# Substitutions in a nanobody against a Bacillus transglutaminase-like protein

The target is a transglutaminase-like superfamily protein from Bacillus.

Target sequence: MLKVRVQVFLLLFYIDYLLDKKGLKETCEWIKTKKRKVTQDSVKPEELYKICEIIQTACNKHFLKDKALCLHQSLVGYYILSKNGYNVNMCVGASKVNFTAHAWIEFQERVINDTPDVKEAHNVLFSI

The binder is a 120-residue nanobody.

Starting sequence: QVKLQQSGGGLVQPGGSLRLSCAASESIPGLYAMGWYRQAPGNQRELVATIAEFGRTYYADSVKGRFTISRDNAKNTVYLQMNNLEPGDTAVYYCNLAILGADLSLTRYWGQGTQVTVSS

Structure prediction before any mutation:
């Protein structure tokens, strides 16, 4: 728990830097290079909800809290979980109603860092 | 300005196959996804399949296992292989390009549309 909060603190600054200086594509490419071999394949999605809540809380208390919205939070969560051997996907989708974009994380086809209905309310455009 | 040129489509019997192509006029900068939507008369345009910059694919439930989306990056072209076609697949198919900014802004382009008709 404390280790996750420290990781979020440092990582959020770096991800924000990459987004600003390199853009979204390069940031995603960098995160993918940090992905580790899947070792946690038998864990149920419910076990990850708490980790994602810790990440969200840490982002909301961060110096960058006003910028650390769904994209930053999903990128940070994807990095941390992928590096720790969880087979997660970060998704970006367009709202079926108004085409606004939203980002979230899935594990075993379940949304783990947002309400479950974001998956049904959006058409997925891409994922990593 | 990116242009999307579609090809393929036509009339086919139930159980048949068709392959759609969509070529972008230039290399696409940034992070993007391409895919197909379809629209039958009297219905909303619905998503069929997407393929993202990093190669991950998504399919509507109604086409899973029958349709396959793929990409040739050298030609800036995406393909939709449609197998075991059913009358319910009859629609105009539109290629879509969505470019995503770091602020989650979306820029979208559409192809001209290709008619697919499944009838005996």
């Amino acid at each position: 728990m404390l280790k996750v909060r420290v990781q979020v603190f440092l990582l959020l600054f770096y991800i924000d830097y990459l987004l600003d200086k390199k853009g979204l594509k390069e940031t995603c490419e960098w995160i993918k290079t940090k992905k580790r071999k899947v070792t946690q394949d038998s864990v149920k999605p419910e076990e990850l909800y708490k980790i994602c809540e810790i990440i969200q809380t840490a982002c909301n208390k961060h110096f960058l809290k006003d910028k650390a919205l769904c994209l930053h939070q999903s990128l940070v969560g994807y990095y941390i979980l992928s590096k720790n051997g969880y087979n997660v996907n970060m998704c970006v989708g367009a709202s079926k109603v108004n085409f606004t974009a939203h980002a979230w994380i899935e594990f075993q086809e379940r949304v783990i860092n947002d309400t479950p209905d974001v998956k049904e309310a959006h058409n997925v455009l891409f994922s990593i | 300005q990116v242009k999307l040129q579609q090809s393929g489509g036509g009339l086919v019997q139930p159980g048949g196959s068709l392959r759609l192509s969509c070529a972008a006029s230039e290399s696409i900068p940034g992070l993007y996804a391409m895919g197909w939507y379809r629209q039958a008369p009297g219905n909303q345009r619905e998503l069929v399949a997407t393929i993202a910059e990093f190669g991950r694919t998504y399919y509507a439930d109604s086409v899973k296992g029958r349709f396959t989306i793929s990409r040739d990056n050298a030609k800036n072209t995406v393909y939709l292989q449609m197998n075991n076609l059913e009358p319910g697949d009859t629609a105009v198919y539109y290629c879509n390009l969505a470019i995503l900014g770091a602020d989650l802004s979306l820029t979208r382009y559409w192809g001209q549309g290709t008619q697919v008709t499944v009838s005996s």

The site combines helical target residues, including L19, L24, K25, E29, K32 and L71, with strand residues, including N89, V92, F99, A101 and the C-terminal stretch N123 to I128. Numbering is sequential along each chain and follows no antibody scheme.

Nothing here is measured in a lab: every structure and outcome is a computational prediction. Each variant is built on and compared with the incumbent, the best design so far.

## 1. R56S/Y58G

After R56S/Y58G, the binder likely binds more loosely. In CDR2, R56 hydrogen-bonds to target N89 and S127, while Y58 lies against target V124 and bonds to S127. Serine keeps only a bond to the S127 backbone, and glycine makes no lasting contact. Shortening both side chains probably leaves this strand poorly covered, so the starting design stays.

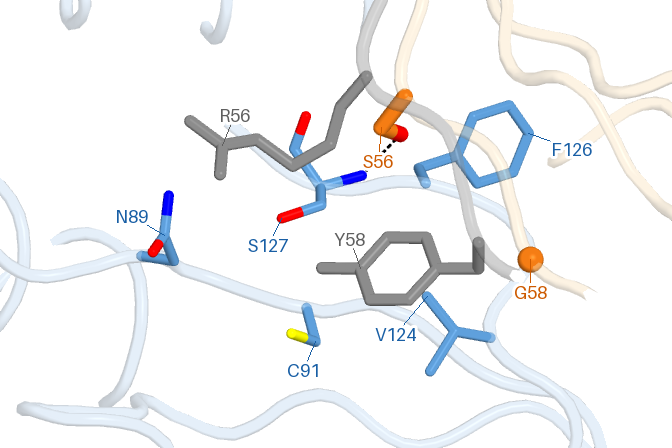
R56S/Y58G near target N89, V124 and S127, with old side chains gray, new ones orange and target residues blue. Each close-up shows one of several predicted models, with close polar atoms joined by dashes; the text counts only contacts that most of the models share.

## 2. A33T/Y58N

Carrying A33T/Y58N, the complex appears more stable than the incumbent. In CDR1, T33 keeps alanine's contact with target L125 and adds a hydrogen bond to its backbone. N58 only grazes target N123 and V124. Binder A102 reaches target L19, while binder T50 and R56 lose bonds to target V124 and N89. The threonine bond may explain the gain, but neither substitution is isolated. Both carry forward.

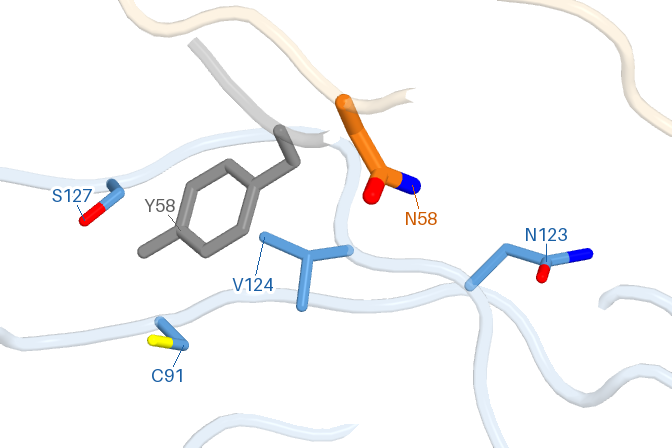
Y58N near target N123, V124 and S127.

## 3. E53N

Once E53N is introduced, the binder is predicted to bind far more loosely. E53 in CDR2 forms a salt bridge with target K25, which neutral asparagine cannot make, and the variant has no reliable placement on the target. This incumbent may depend on that charge pair, and it keeps E53.

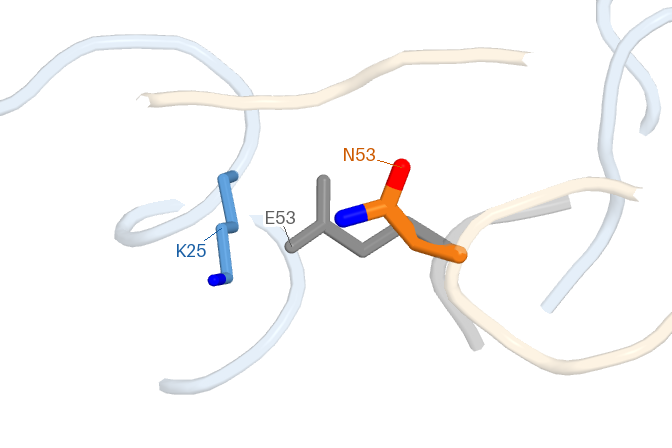
E53N beside target K25.

## 4. F54R

For predicted binding, F54R is detrimental. The CDR2 phenylalanine rests against target E29 and I128. Arginine forms a salt bridge with E29 but loses the I128 contact and brings positive charge close to target K32. The charge pair apparently does not repay the lost nonpolar contact and added repulsion, so F54 stays.

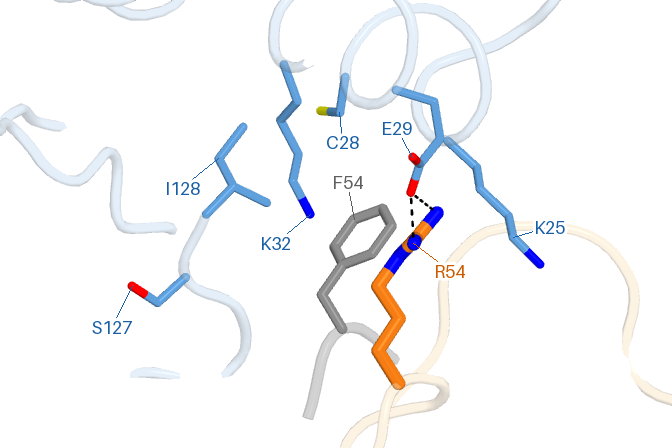
F54R near target E29, K32 and I128.

## 5. E53Y/A102V

Introduced into this binder, E53Y/A102V is a large predicted setback. Tyrosine removes the charge that pairs with target K25, and valine enlarges the CDR3 alanine touching target L19. Without a dependable modelled arrangement, the cause is unclear, though the lost charge alone could suffice, given variant 3. Neither is kept.

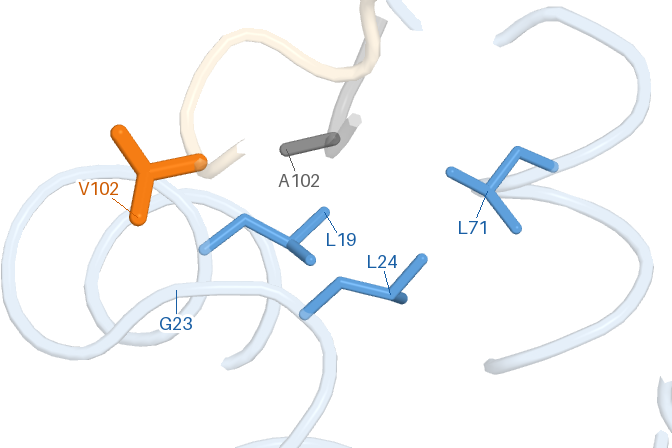
A102V near target L19, L24 and L71, with the variant laid onto the earlier design's pose.

## 6. L31M/L100D

After L31M/L100D, the binder likely binds much more loosely. L31 in CDR1 contacts target L24, K25 and F126, and L100 in CDR3 contacts target L24 and V92. The variant's position on the target is uncertain. Burying aspartate among nonpolar residues is a plausible cost, but methionine may contribute. Both leucines stay.

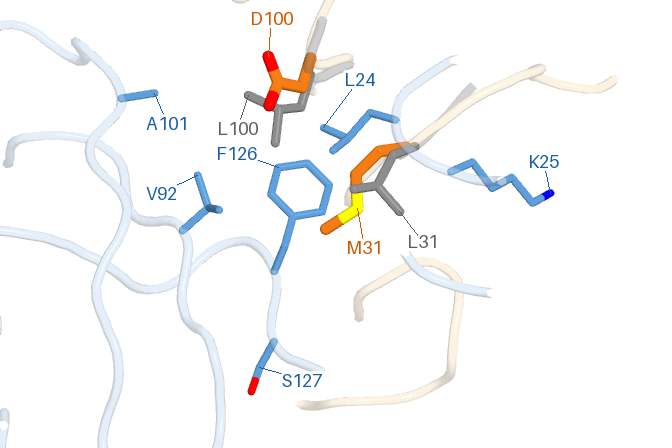
L31M/L100D near target L24, V92 and F126, with the variant laid onto the earlier design's pose.

## 7. E53D

Carrying E53D, the complex appears about as stable as the incumbent. The shorter aspartate keeps both the contact and the salt bridge with target K25, suggesting that either acid can serve here. E53 stays.

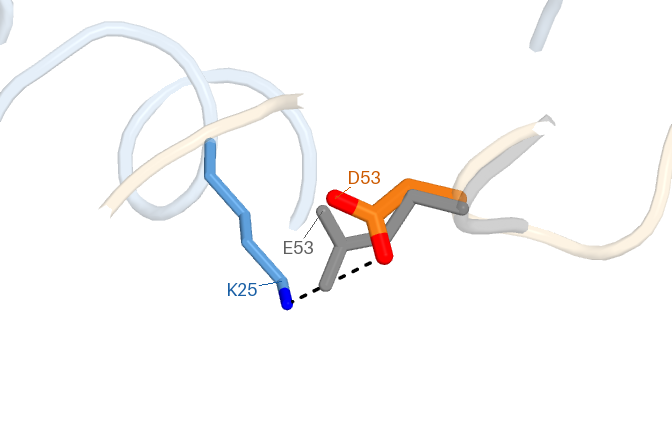
E53D beside target K25.

## 8. L100I

Once L100I is introduced, the binder is predicted to bind more tightly. Isoleucine keeps target L24 and exchanges V92 for L125 and F126. Binder A52, L104 and L106 also gain contacts with target F126, H102 and T100, respectively. Branching nearer the backbone seems to fit this hydrophobic patch better, and L100I carries forward.

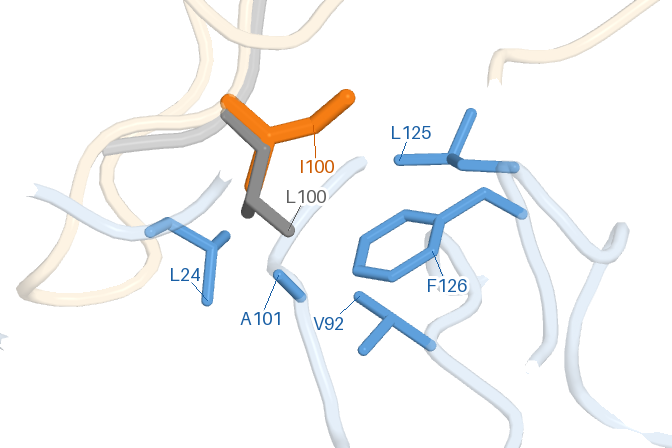
L100I among target L24, V92, L125 and F126.

## 9. A52P

For predicted binding, A52P is beneficial. Proline keeps alanine's contact with target F126, and the changes appear further along CDR2. Binder F54 and G55 gain backbone-to-backbone hydrogen bonds with target S127, and F54 reaches target K25, while binder R56 largely withdraws from the strand. Proline may hold the loop in a shape suited to the site. It carries forward.

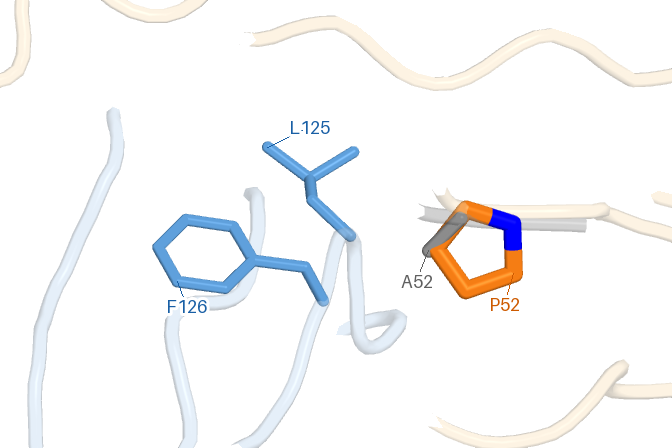
A52P beside target L125 and F126.

## 10. G55L

Introduced into this binder, G55L is a large predicted setback. The CDR2 glycine bonds through its backbone to target S127. Leucine instead touches target K32, F126 and I128, while binder F54 loses F126, I128 and its own S127 bond. The added side chain appears to displace its neighbour, so G55 stays.

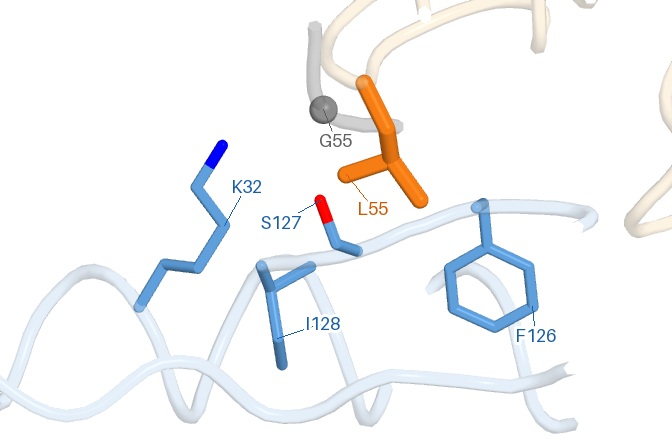
G55L near target K32, F126 and I128, with the old binder laid onto the new pose.

## 11. E53N

After E53N on the present incumbent, the binder likely binds about as before. Asparagine touches target K25 without a salt bridge. Binder R56 bonds to target N89 and takes over backbone pairing with S127 from binder F54 and G55. The same substitution is very costly in variant 3, so L100I and A52P together or separately seem to have eased the need for the charge. The incumbent is unchanged.

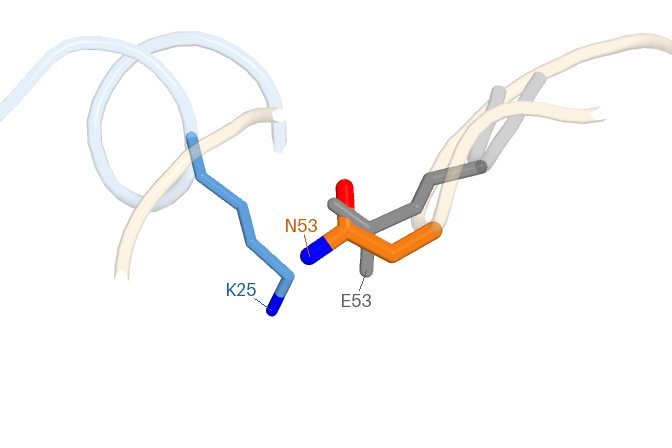
E53N next to target K25.

## 12. L31Y

Carrying L31Y, the complex appears far less stable than the incumbent. Tyrosine touches the same target residues as leucine: L24, K25 and F126. However, binder F54 loses target F126, and both F54 and G55 lose their bonds to target S127. The larger ring may disturb how CDR2 sits. L31 stays.

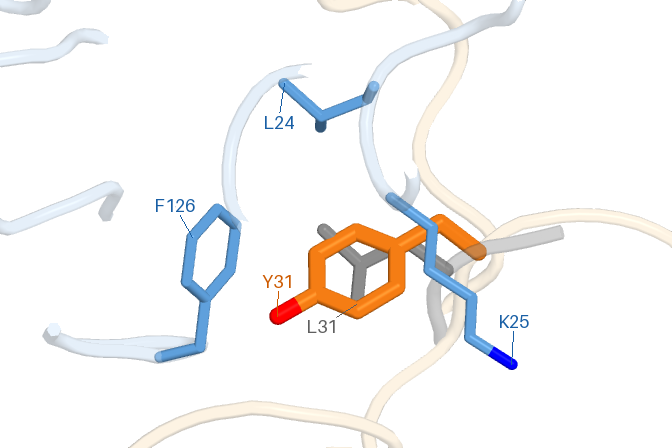
L31Y against target L24, K25 and F126.

## 13. G30I/L31R

Once G30I/L31R is introduced, the binder is predicted to bind far more loosely. G30 in CDR1 brushes target K25, whereas isoleucine makes no persistent contact. R31 keeps target L24 and K25 but loses F126, and the CDR2 backbone bonds to target S127 disappear. Arginine probably suits this largely nonpolar spot poorly, although losing glycine could also matter. Neither is kept.

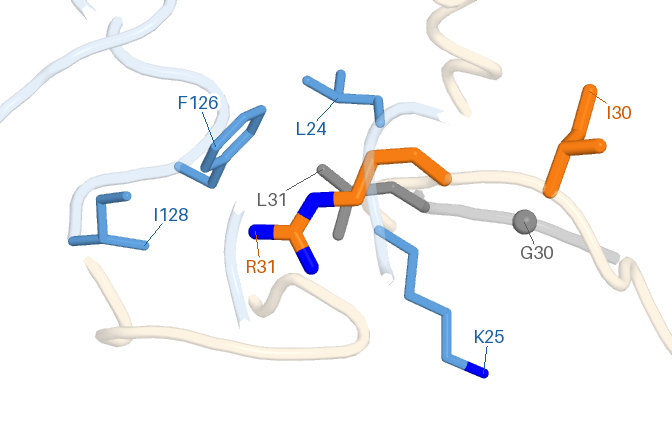
G30I/L31R near target L24, K25 and F126.

## 14. F54Q/R108K

For predicted binding, F54Q/R108K is strongly detrimental. Glutamine hydrogen-bonds to target E29 and K32 but gives up the ring's contacts with K25, C28, F126 and I128, along with the S127 backbone bond. In CDR3, K108 touches target F99 as arginine does. Position 54 is the likelier cause, consistent with variant 4, though it is not isolated here. Both are dropped.

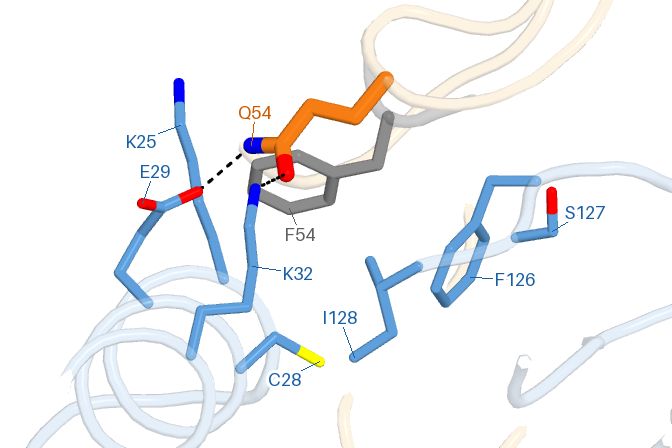
F54Q near target C28, E29, K32 and I128.

## 15. R56T/R108S

Introduced into this binder, R56T/R108S is predicted to be roughly neutral. R56 only skims target S127 in this incumbent, and threonine has no stable contact. Serine at 108 still touches target F99. Neither arginine appears essential in this setting, but the incumbent retains both.

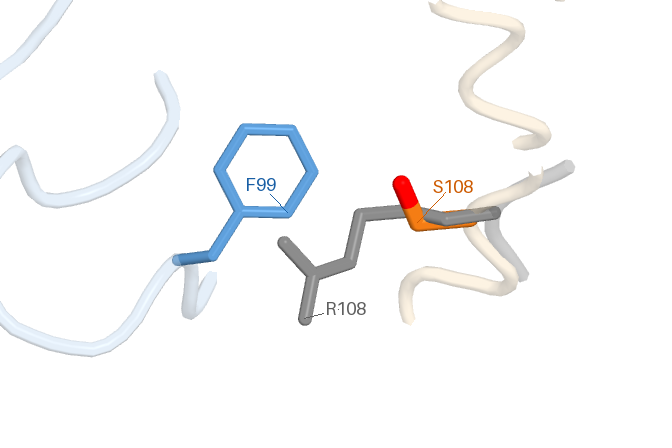
R108S beside target F99.

## 16. L31P

After L31P, the binder likely binds much more loosely. Proline still touches target L24, K25 and F126, yet binder F54 loses target E29 and the CDR2 backbone bonds to target S127 vanish. As with tyrosine, the local contacts do not explain the result, and leucine's particular shape may help position the neighbouring loop. L31 stays.

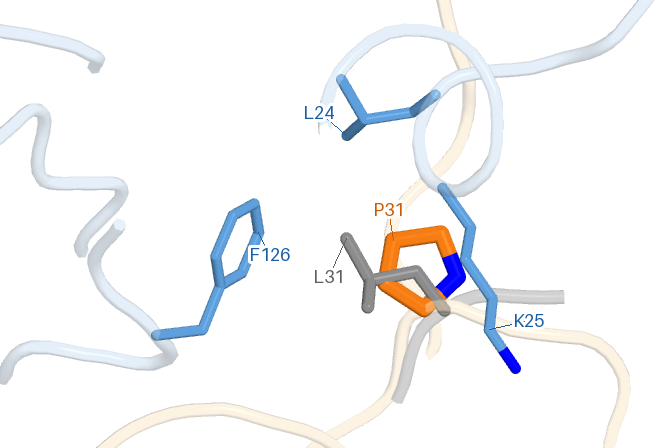
L31P against target L24, K25 and F126.

## 17. T33S/A102Y

Carrying T33S/A102Y, the complex appears far less stable than the incumbent. Serine preserves threonine's contact and hydrogen bond with target L125. Tyrosine trades alanine's contact with target L19 for glancing ones with L19, L24 and L71, and CDR2 again loses its backbone bonds to target S127. The ring may be too bulky, but the missing threonine methyl could contribute. Neither is kept.

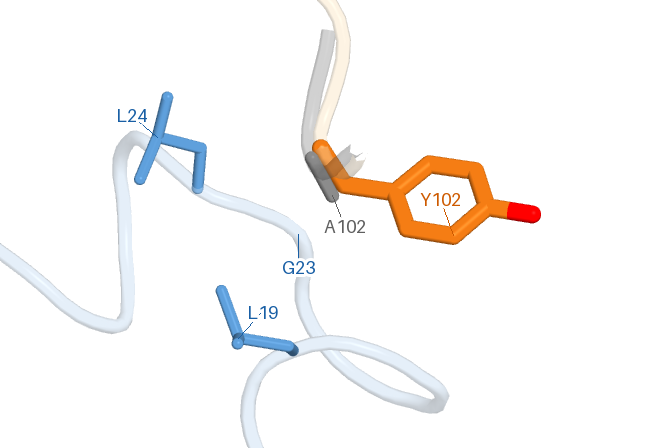
A102Y near target L19, G23 and L24.

## 18. E53N/G101P

Once E53N/G101P is introduced, the binder is predicted to bind more tightly. N53 touches target K25 without the salt bridge, and binder R56 bonds to target N89 and S127, as in variant 11. In CDR3, P101 grazes target L24 just as glycine does, while binder I100 loses that contact. Because E53N alone is neutral on this incumbent, the gain points to proline, by itself or with N53, perhaps through a stiffer loop. Both carry forward.

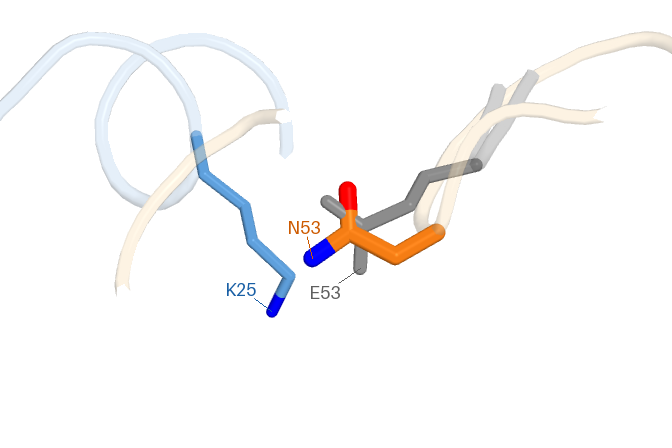
E53N alongside target K25.

## What the target wants from a binder

The best design is variant 18, which carries A33T/A52P/E53N/Y58N/L100I/G101P. It is predicted to bind far better than the start, with a confidently modelled interface.

Final sequence: QVKLQQSGGGLVQPGGSLRLSCAASESIPGLYTMGWYRQAPGNQRELVATIPNFGRTNYADSVKGRFTISRDNAKNTVYLQMNNLEPGDTAVYYCNLAIIPADLSLTRYWGQGTQVTVSS

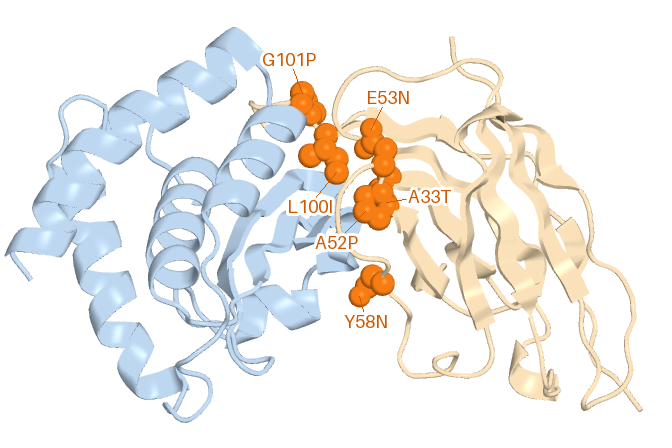
The final complex, with the target pale blue, the binder pale orange and side chains that differ from the start as orange spheres.

The predictions favor close nonpolar contact around target L24, L125, F126 and I128. On the binder, that means leucine at 31, isoleucine at 100 and phenylalanine at 54, which spans the helix and the C-terminal strand. Binder L104 and L106 cover target L71, A94, F99 and A101 throughout this design, though neither is tested by substitution.

The favored designs also hydrogen-bond to the strand's backbone, with binder T33 meeting target L125 and CDR2 meeting target S127. Proline is favored at binder 52 and, alongside N53, at 101, probably for loop shape. An acid at binder 53 seems needed in the earlier design but becomes optional later, and positions 56 and 108 tolerate small polar residues in the later setting.

The predictions argue against replacing binder L31, putting polar or charged side chains at 54, or adding bulk at G55. Aspartate at binder 100 and larger residues at 102 are also suspect, although they appear only in paired substitutions.